# Reshaping a nanobody against a FeoA domain protein

The starting design is a 117-residue nanobody that sits against a FeoA domain protein, using all three CDR loops and part of its framework. Nothing here has been made or tested in a lab: both structures and binding effects are predictions.

Target sequence: MPLTLLKPGEVRKIVAIRGNDSVIQHLRDLGFIEGTEIRVISHVNGNLIIDIKGTRLALESSLANRIFV

Starting nanobody: EVQLVESGGGLVQTGGSLRLSCTASGSSFSGANVGWYRQVPGTQYELVAGILDDGELYYEDSVKGRFTISRDNAKNTLYLQMNSLKPEDTGMYYCAGTLTGYGGFSWGQGTQVTVSS

In silico complex, binder last:
Amino acid sequence: MPLTLLKPGEVRKIVAIRGNDSVIQHLRDLGFIEGTEIRVISHVNGNLIIDIKGTRLALESSLANRIFV
Amino acid sequence: EVQLVESGGGLVQTGGSLRLSCTASGSSFSGANVGWYRQVPGTQYELVAGILDDGELYYEDSVKGRFTISRDNAKNTLYLQMNSLKPEDTGMYYCAGTLTGYGGFSWGQGTQVTVSS
């Protein structure tokens, strides 16, 4: 499912990333890799606050929609 | 305050149909990331179907071709048409998402769907 639709507080593993090669590589460089655990902390004005690999990040909804869990 | 109210659940036989509705107040489904979720007690929530903020639709593989998600922005209502229902579709169905006027993730109270064999 798209990451933006994951219930806050749940931990899931990334199963896919969709997009053109540039978007995919950008997300992989940030640590969004299949099998990696991810948690949504909160939604703030169209952005997601997430935990990935012990790091808290802010991610725009448009990018988060490309990450499947 | 954002409120989501689901309706349309009930008891139906295998092969039957139900249409779920979710009316939002205090915010709008327009341009939101929203979906229908289901849960059998003691299991993780499962996203059944979703509408992303760019209008793209998502369906869980087990419901593709049987379920249709839609939204009526004028009525501020989200729908799930469920056809060819199976006993494994039994669960509590929730409408949820990030509605554009609120900024947070909101859940409804749920509506029970029970499919008998």

Numbering runs sequentially along each chain, without an antibody scheme. Residues belong to the nanobody unless marked as the target's.

Framework residues Y37, Y45, L47 and W107 cover target M1, L5 and K7. In CDR1, N33 touches target T4 and hydrogen-bonds to target S61. CDR2 lays L52 and Y58 over the target's N-terminal stretch, while T98 and F105 of CDR3 meet target H43.

A script picks the substitutions, and each step is compared with the template, the best design so far.

## Step 1: D53N

What happens when this CDR2 aspartate loses its charge?

Result: The variant ranks about level, and the template stays. D53 hydrogen-bonds to target S61 and N65, while N53 keeps only the latter bond. The charge appears dispensable.

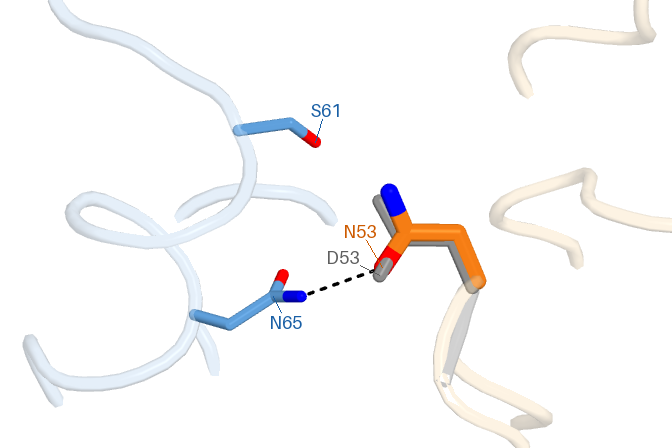
D53N beside target S61 and N65, with the old side chain gray, the new one orange and target residues blue. Only one of the repeated predictions is pictured each time, with dashes for its possible hydrogen bonds; the description keeps to bonds found in a majority of the models.

## Step 2: G35A/G50Y/D54E/G103N

How do larger side chains fare across the three CDRs?

Result: The set is predicted to diminish binding and is dropped. G35 and G50 graze target L5, G103 skims target H43 to N45, and D54 has no lasting contact. Replacing glycines may crowd the interface, but the variant cannot be placed reliably enough to tell.

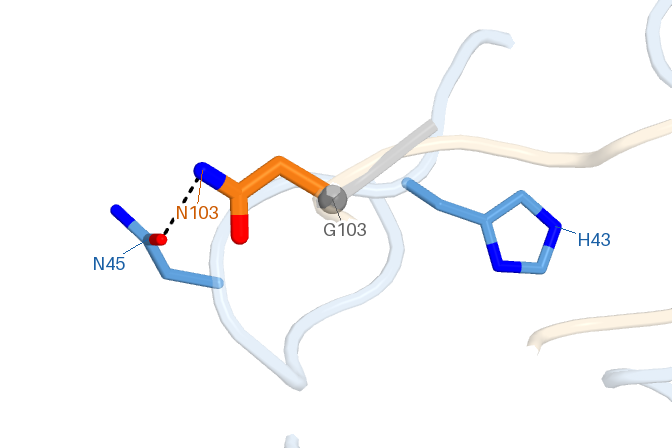
G103N with target H43 and N45.

## Step 3: V34A/D54N/Y58F/F105L

What follows from smaller side chains at 34, 58 and 105, plus an amide at 54?

Result: This design ranks lower and is set aside. Its binding position is uncertain. F105 lies against target P8 and H43, so leucine may cover them less well, though the other substitutions could also contribute.

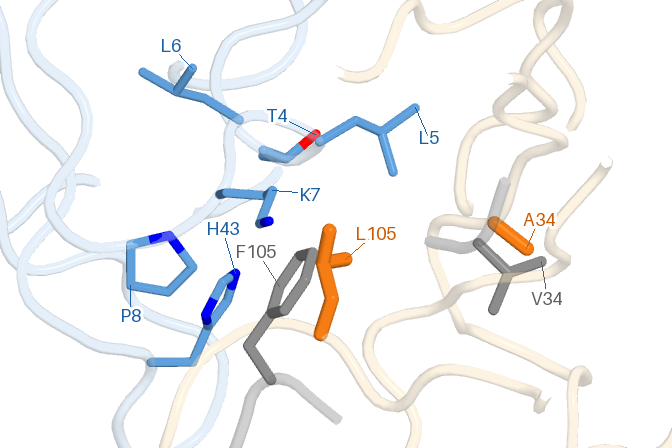
F105L and V34A near target T4 to P8 and H43.

## Step 4: G35K/D54L/Y58F/F105L

And if Y58F and F105L come with different partners?

Result: Predicted binding falls sharply, so the template holds. No dependable arrangement emerges. A long, charged lysine where G35 skirts hydrophobic target L5 is a plausible cause, but it is not tested alone.

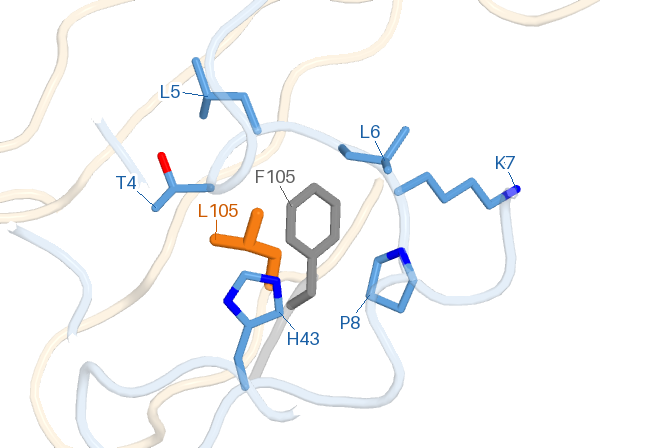
F105L near target T4 to P8 and H43, with the variant overlaid on the template's pose.

## Step 5: G50Y/L52F

What do two aromatic rings do in CDR2?

Result: The pair ranks far lower and is discarded. L52 nestles against target P2, L5 and N65, and G50 also borders target L5. Two rings may overfill this space, although the variant's placement is unresolved.

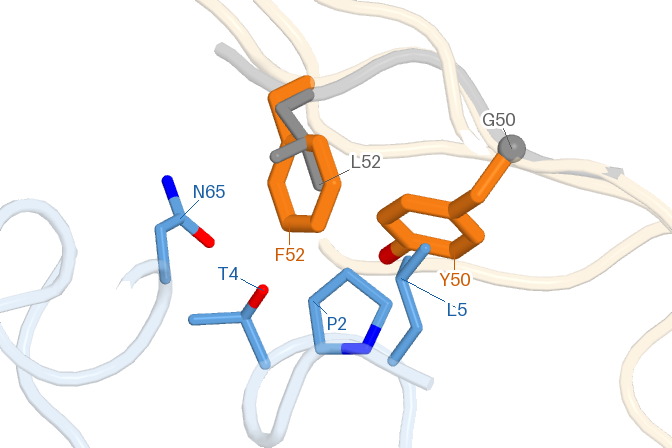
L52F and G50Y near target P2, T4, L5 and N65, overlaid on the template's pose.

## Step 6: Y58D

Can aspartate stand in for this CDR2 tyrosine?

Result: The substitution is predicted to diminish binding and is not kept. Y58 rests on target M1 and P2, whereas D58 reaches only the proline. A short, charged side chain probably makes a poor cover for these nonpolar neighbors.

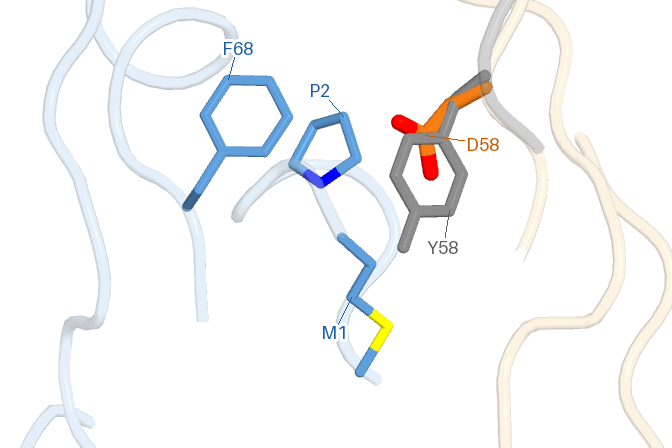
Y58D with target M1, P2 and F68.

## Step 7: L52F

How does phenylalanine at 52 behave alone?

Result: It ranks lower, and leucine stays. The model gives no trustworthy fit to replace leucine's contacts with target P2, L5 and N65. Both residues are hydrophobic, which suggests that size or shape matters here. The steeper fall in step 5 implies that G50Y adds its own cost.

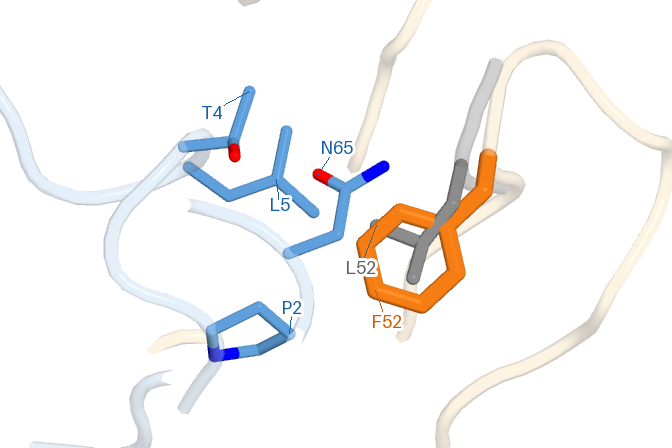
L52F with target P2, T4, L5 and N65.

## Step 8: E56N

What about a shorter, neutral residue at 56 in CDR2?

Result: Predicted binding is essentially unchanged, as is the template. The salt bridge from E56 to target R18 disappears, along with N33's contact with target T4. The bridge seems to contribute little, as is common for exposed charge pairs.

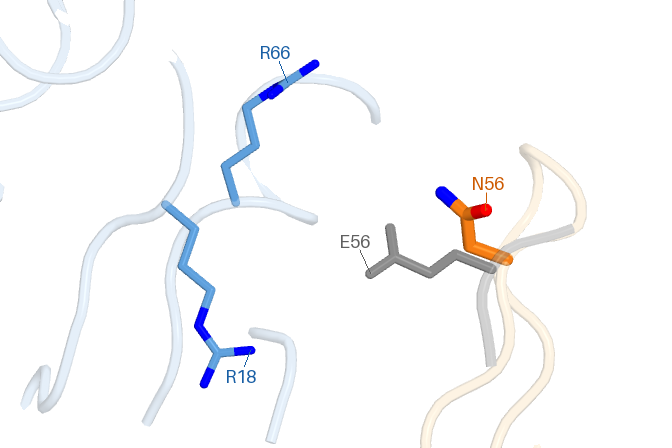
E56N with target R18 and R66.

## Step 9: T98V/F105W

How does CDR3 respond to valine and tryptophan?

Result: Together they are predicted to boost binding, and become the new template. V98 touches target H43 as threonine does. W105 retains phenylalanine's contacts with target P8 and H43 and adds target L5 and K7, while N33 loses its bond to target S61. The broader ring is an appealing explanation, but neither substitution is isolated.

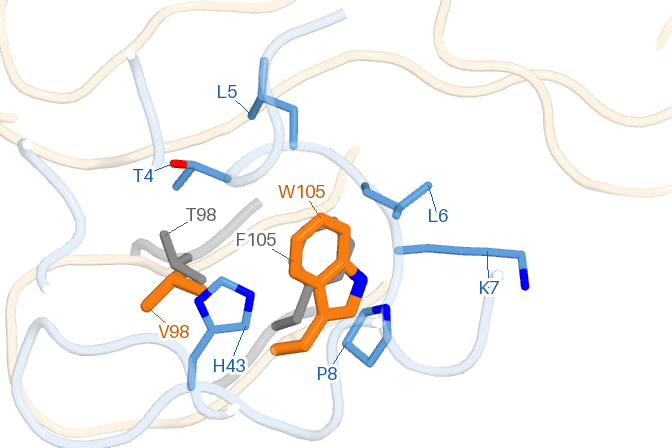
F105W and T98V near target T4 to P8 and H43.

## Step 10: N33T

What does threonine do at this CDR1 position?

Result: The design ranks higher, and T33 joins the template. N33 touches target T4, whereas T33 meets both target T4 and L5. Its methyl group likely suits the leucine, and with the bond to target S61 already gone, there is little to give up.

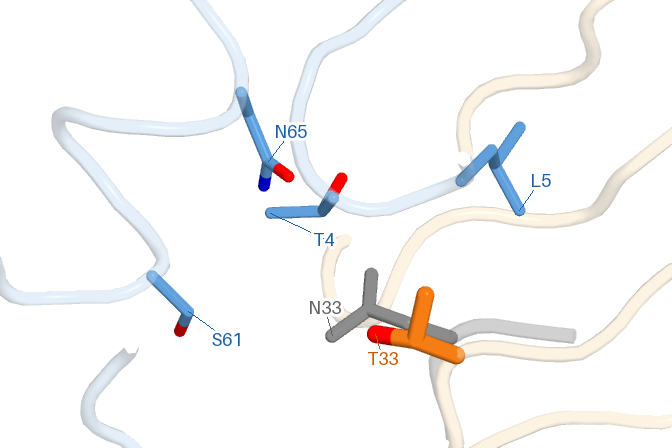
N33T with target T4, L5, S61 and N65.

## Step 11: G103D

Does an aspartate in place of this CDR3 glycine matter?

Result: The ranking barely moves, so the template stands. Where glycine only brushes the target, D103 leans on target V44 and hydrogen-bonds to the backbone of target N45. G104 also gains a backbone-to-backbone bond with target H43. The cost of shedding water from a charged group may offset these gains.

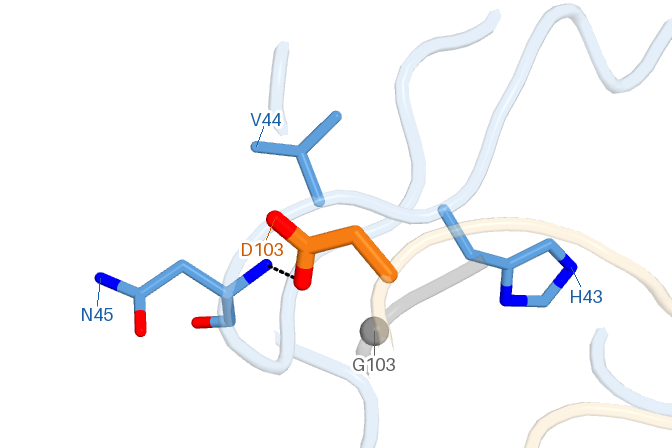
G103D with target H43, V44 and N45.

## Step 12: Y58F/W105M

What comes of exchanging these aromatics in CDR2 and CDR3?

Result: The variant ranks far lower and is not adopted. In this template, Y58 hydrogen-bonds to the backbone of target M1 and touches target F68; F58 does neither. M105 meets target L5 and H43 but gives up tryptophan's contacts with target K7 and P8. Elsewhere, Y37 gains contact with target L5, L52 loses it, and D53 lets go of target S61. Either the missing hydroxyl or the missing ring could be responsible.

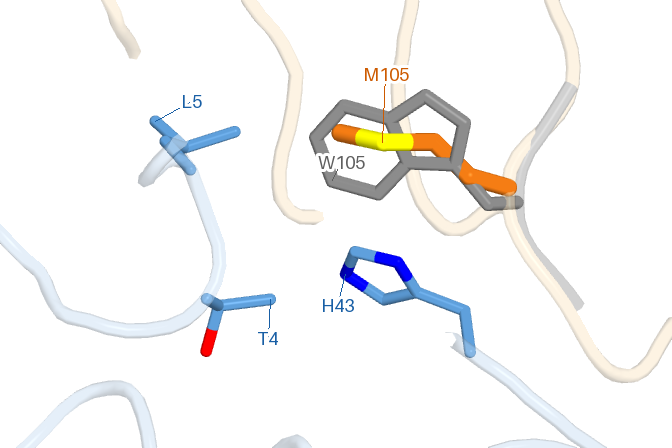
W105M with target T4, L5 and H43, the template overlaid on the variant's pose.

## Step 13: D53N/T100R/Y102V/G103D

How do two earlier substitutions combine with two more in CDR3?

Result: The combination is predicted to boost binding, and all four enter the template. N53 keeps both bonds to target S61 and N65. D103 and G104 repeat their step 11 contacts, and Y58 gains target L5. Positions 100 and 102 make no persistent contact before or after. Since D53N and G103D were each neutral alone, the contacts leave the gain unexplained.

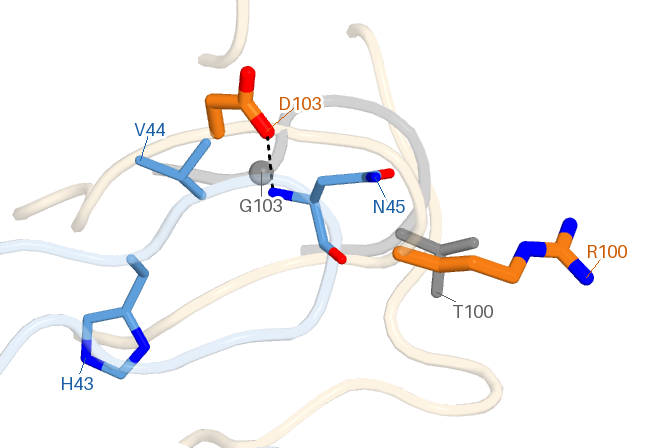
G103D and T100R, shown with target H43, V44 and N45.

## Step 14: V34M/L52R

What is the effect of longer side chains in CDR1 and CDR2?

Result: Binding is predicted to diminish greatly, and the template remains. The variant finds no convincing position. Arginine would put a charge where L52 meets target P2 and L5, though methionine could also disturb position 34, which just grazes target L5.

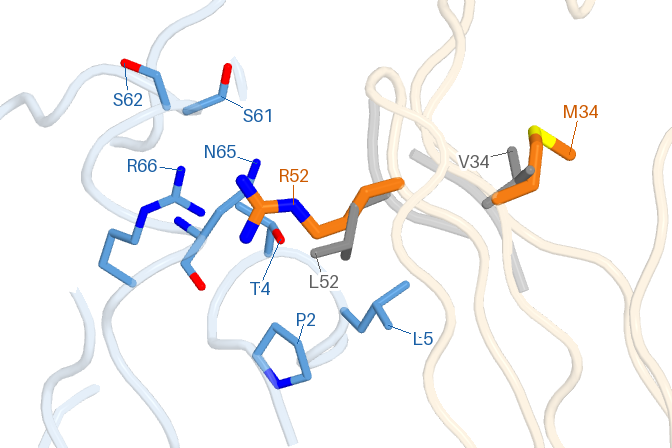
L52R and V34M near target P2, T4, L5, S61, S62, N65 and R66, overlaid on the template's pose.

## Step 15: T33W/L52D/N53G/D103S

What happens with one enlargement and three smaller replacements across the CDRs?

Result: The set ranks far lower and is left behind. Its geometry is unclear, so any reason is tentative. W33 brings bulk beside target T4 and L5, D52 brings charge beside target L5, and G53 has no side chain to bond with target S61 or N65.

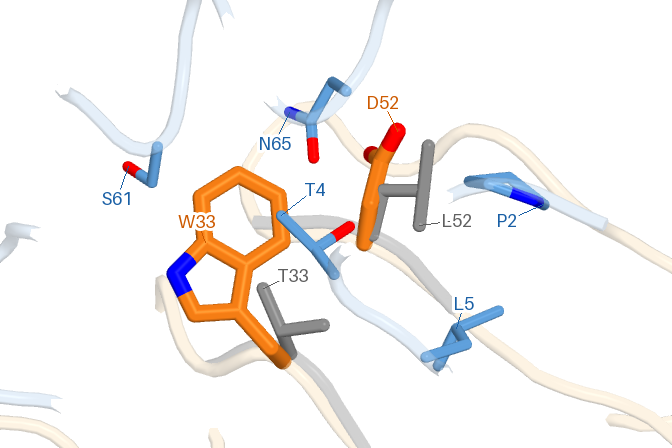
T33W and L52D near target P2, T4, L5, S61 and N65, overlaid on the template's pose.

## Step 16: T33R/Y58W/V98R/G104H

How do two arginines, a tryptophan and a histidine fare in the CDRs?

Result: A large drop in binding is predicted, leaving the template in place. No reliable complex emerges. Every replacement is larger, so crowding is plausible, whether near target L5 for positions 33 and 58 or near target H43 for 98 and 104.

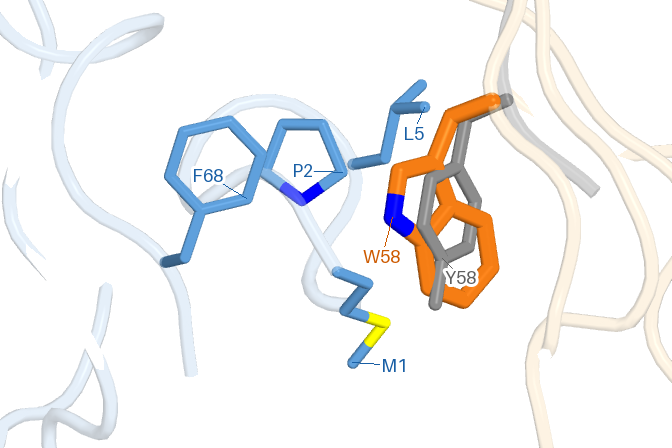
Y58W with target M1, P2, L5 and F68.

## What this target wants

The best design comes from step 13 and carries N33T/D53N/T98V/T100R/Y102V/G103D/F105W. It ranks far higher than the start, with a moderately confident predicted interface.

Its sequence: EVQLVESGGGLVQTGGSLRLSCTASGSSFSGATVGWYRQVPGTQYELVAGILNDGELYYEDSVKGRFTISRDNAKNTLYLQMNSLKPEDTGMYYCAGVLRGVDGWSWGQGTQVTVSS

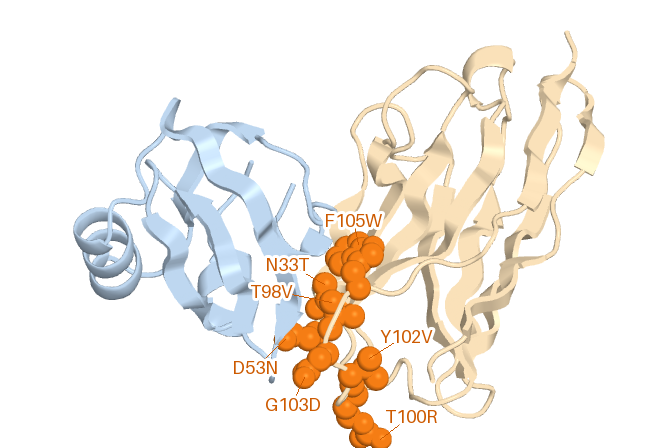
The final complex, with the target pale blue, the nanobody pale orange and side chains that differ from the start as orange spheres.

The predictions favor close, largely nonpolar packing around target L5 and its neighbors: compact threonine at 33, leucine at 52, tyrosine at 58 and tryptophan at 105, with valine at 98 against target H43. Framework Y37, Y45, L47 and W107 complete this surface, though none was varied.

Polar groups fit at the margins. Position 53 accepts aspartate or asparagine facing target S61 and N65, and aspartate at 103 can reach the backbone of target N45. The salt bridge from 56 appears optional.

The predictions disfavor phenylalanine at 52 and aspartate at 58. On weaker evidence from combined substitutions, they also argue against charge at 52, bulk at 33, 35, 50, 98 or 104, and losing the aromatic ring at 105.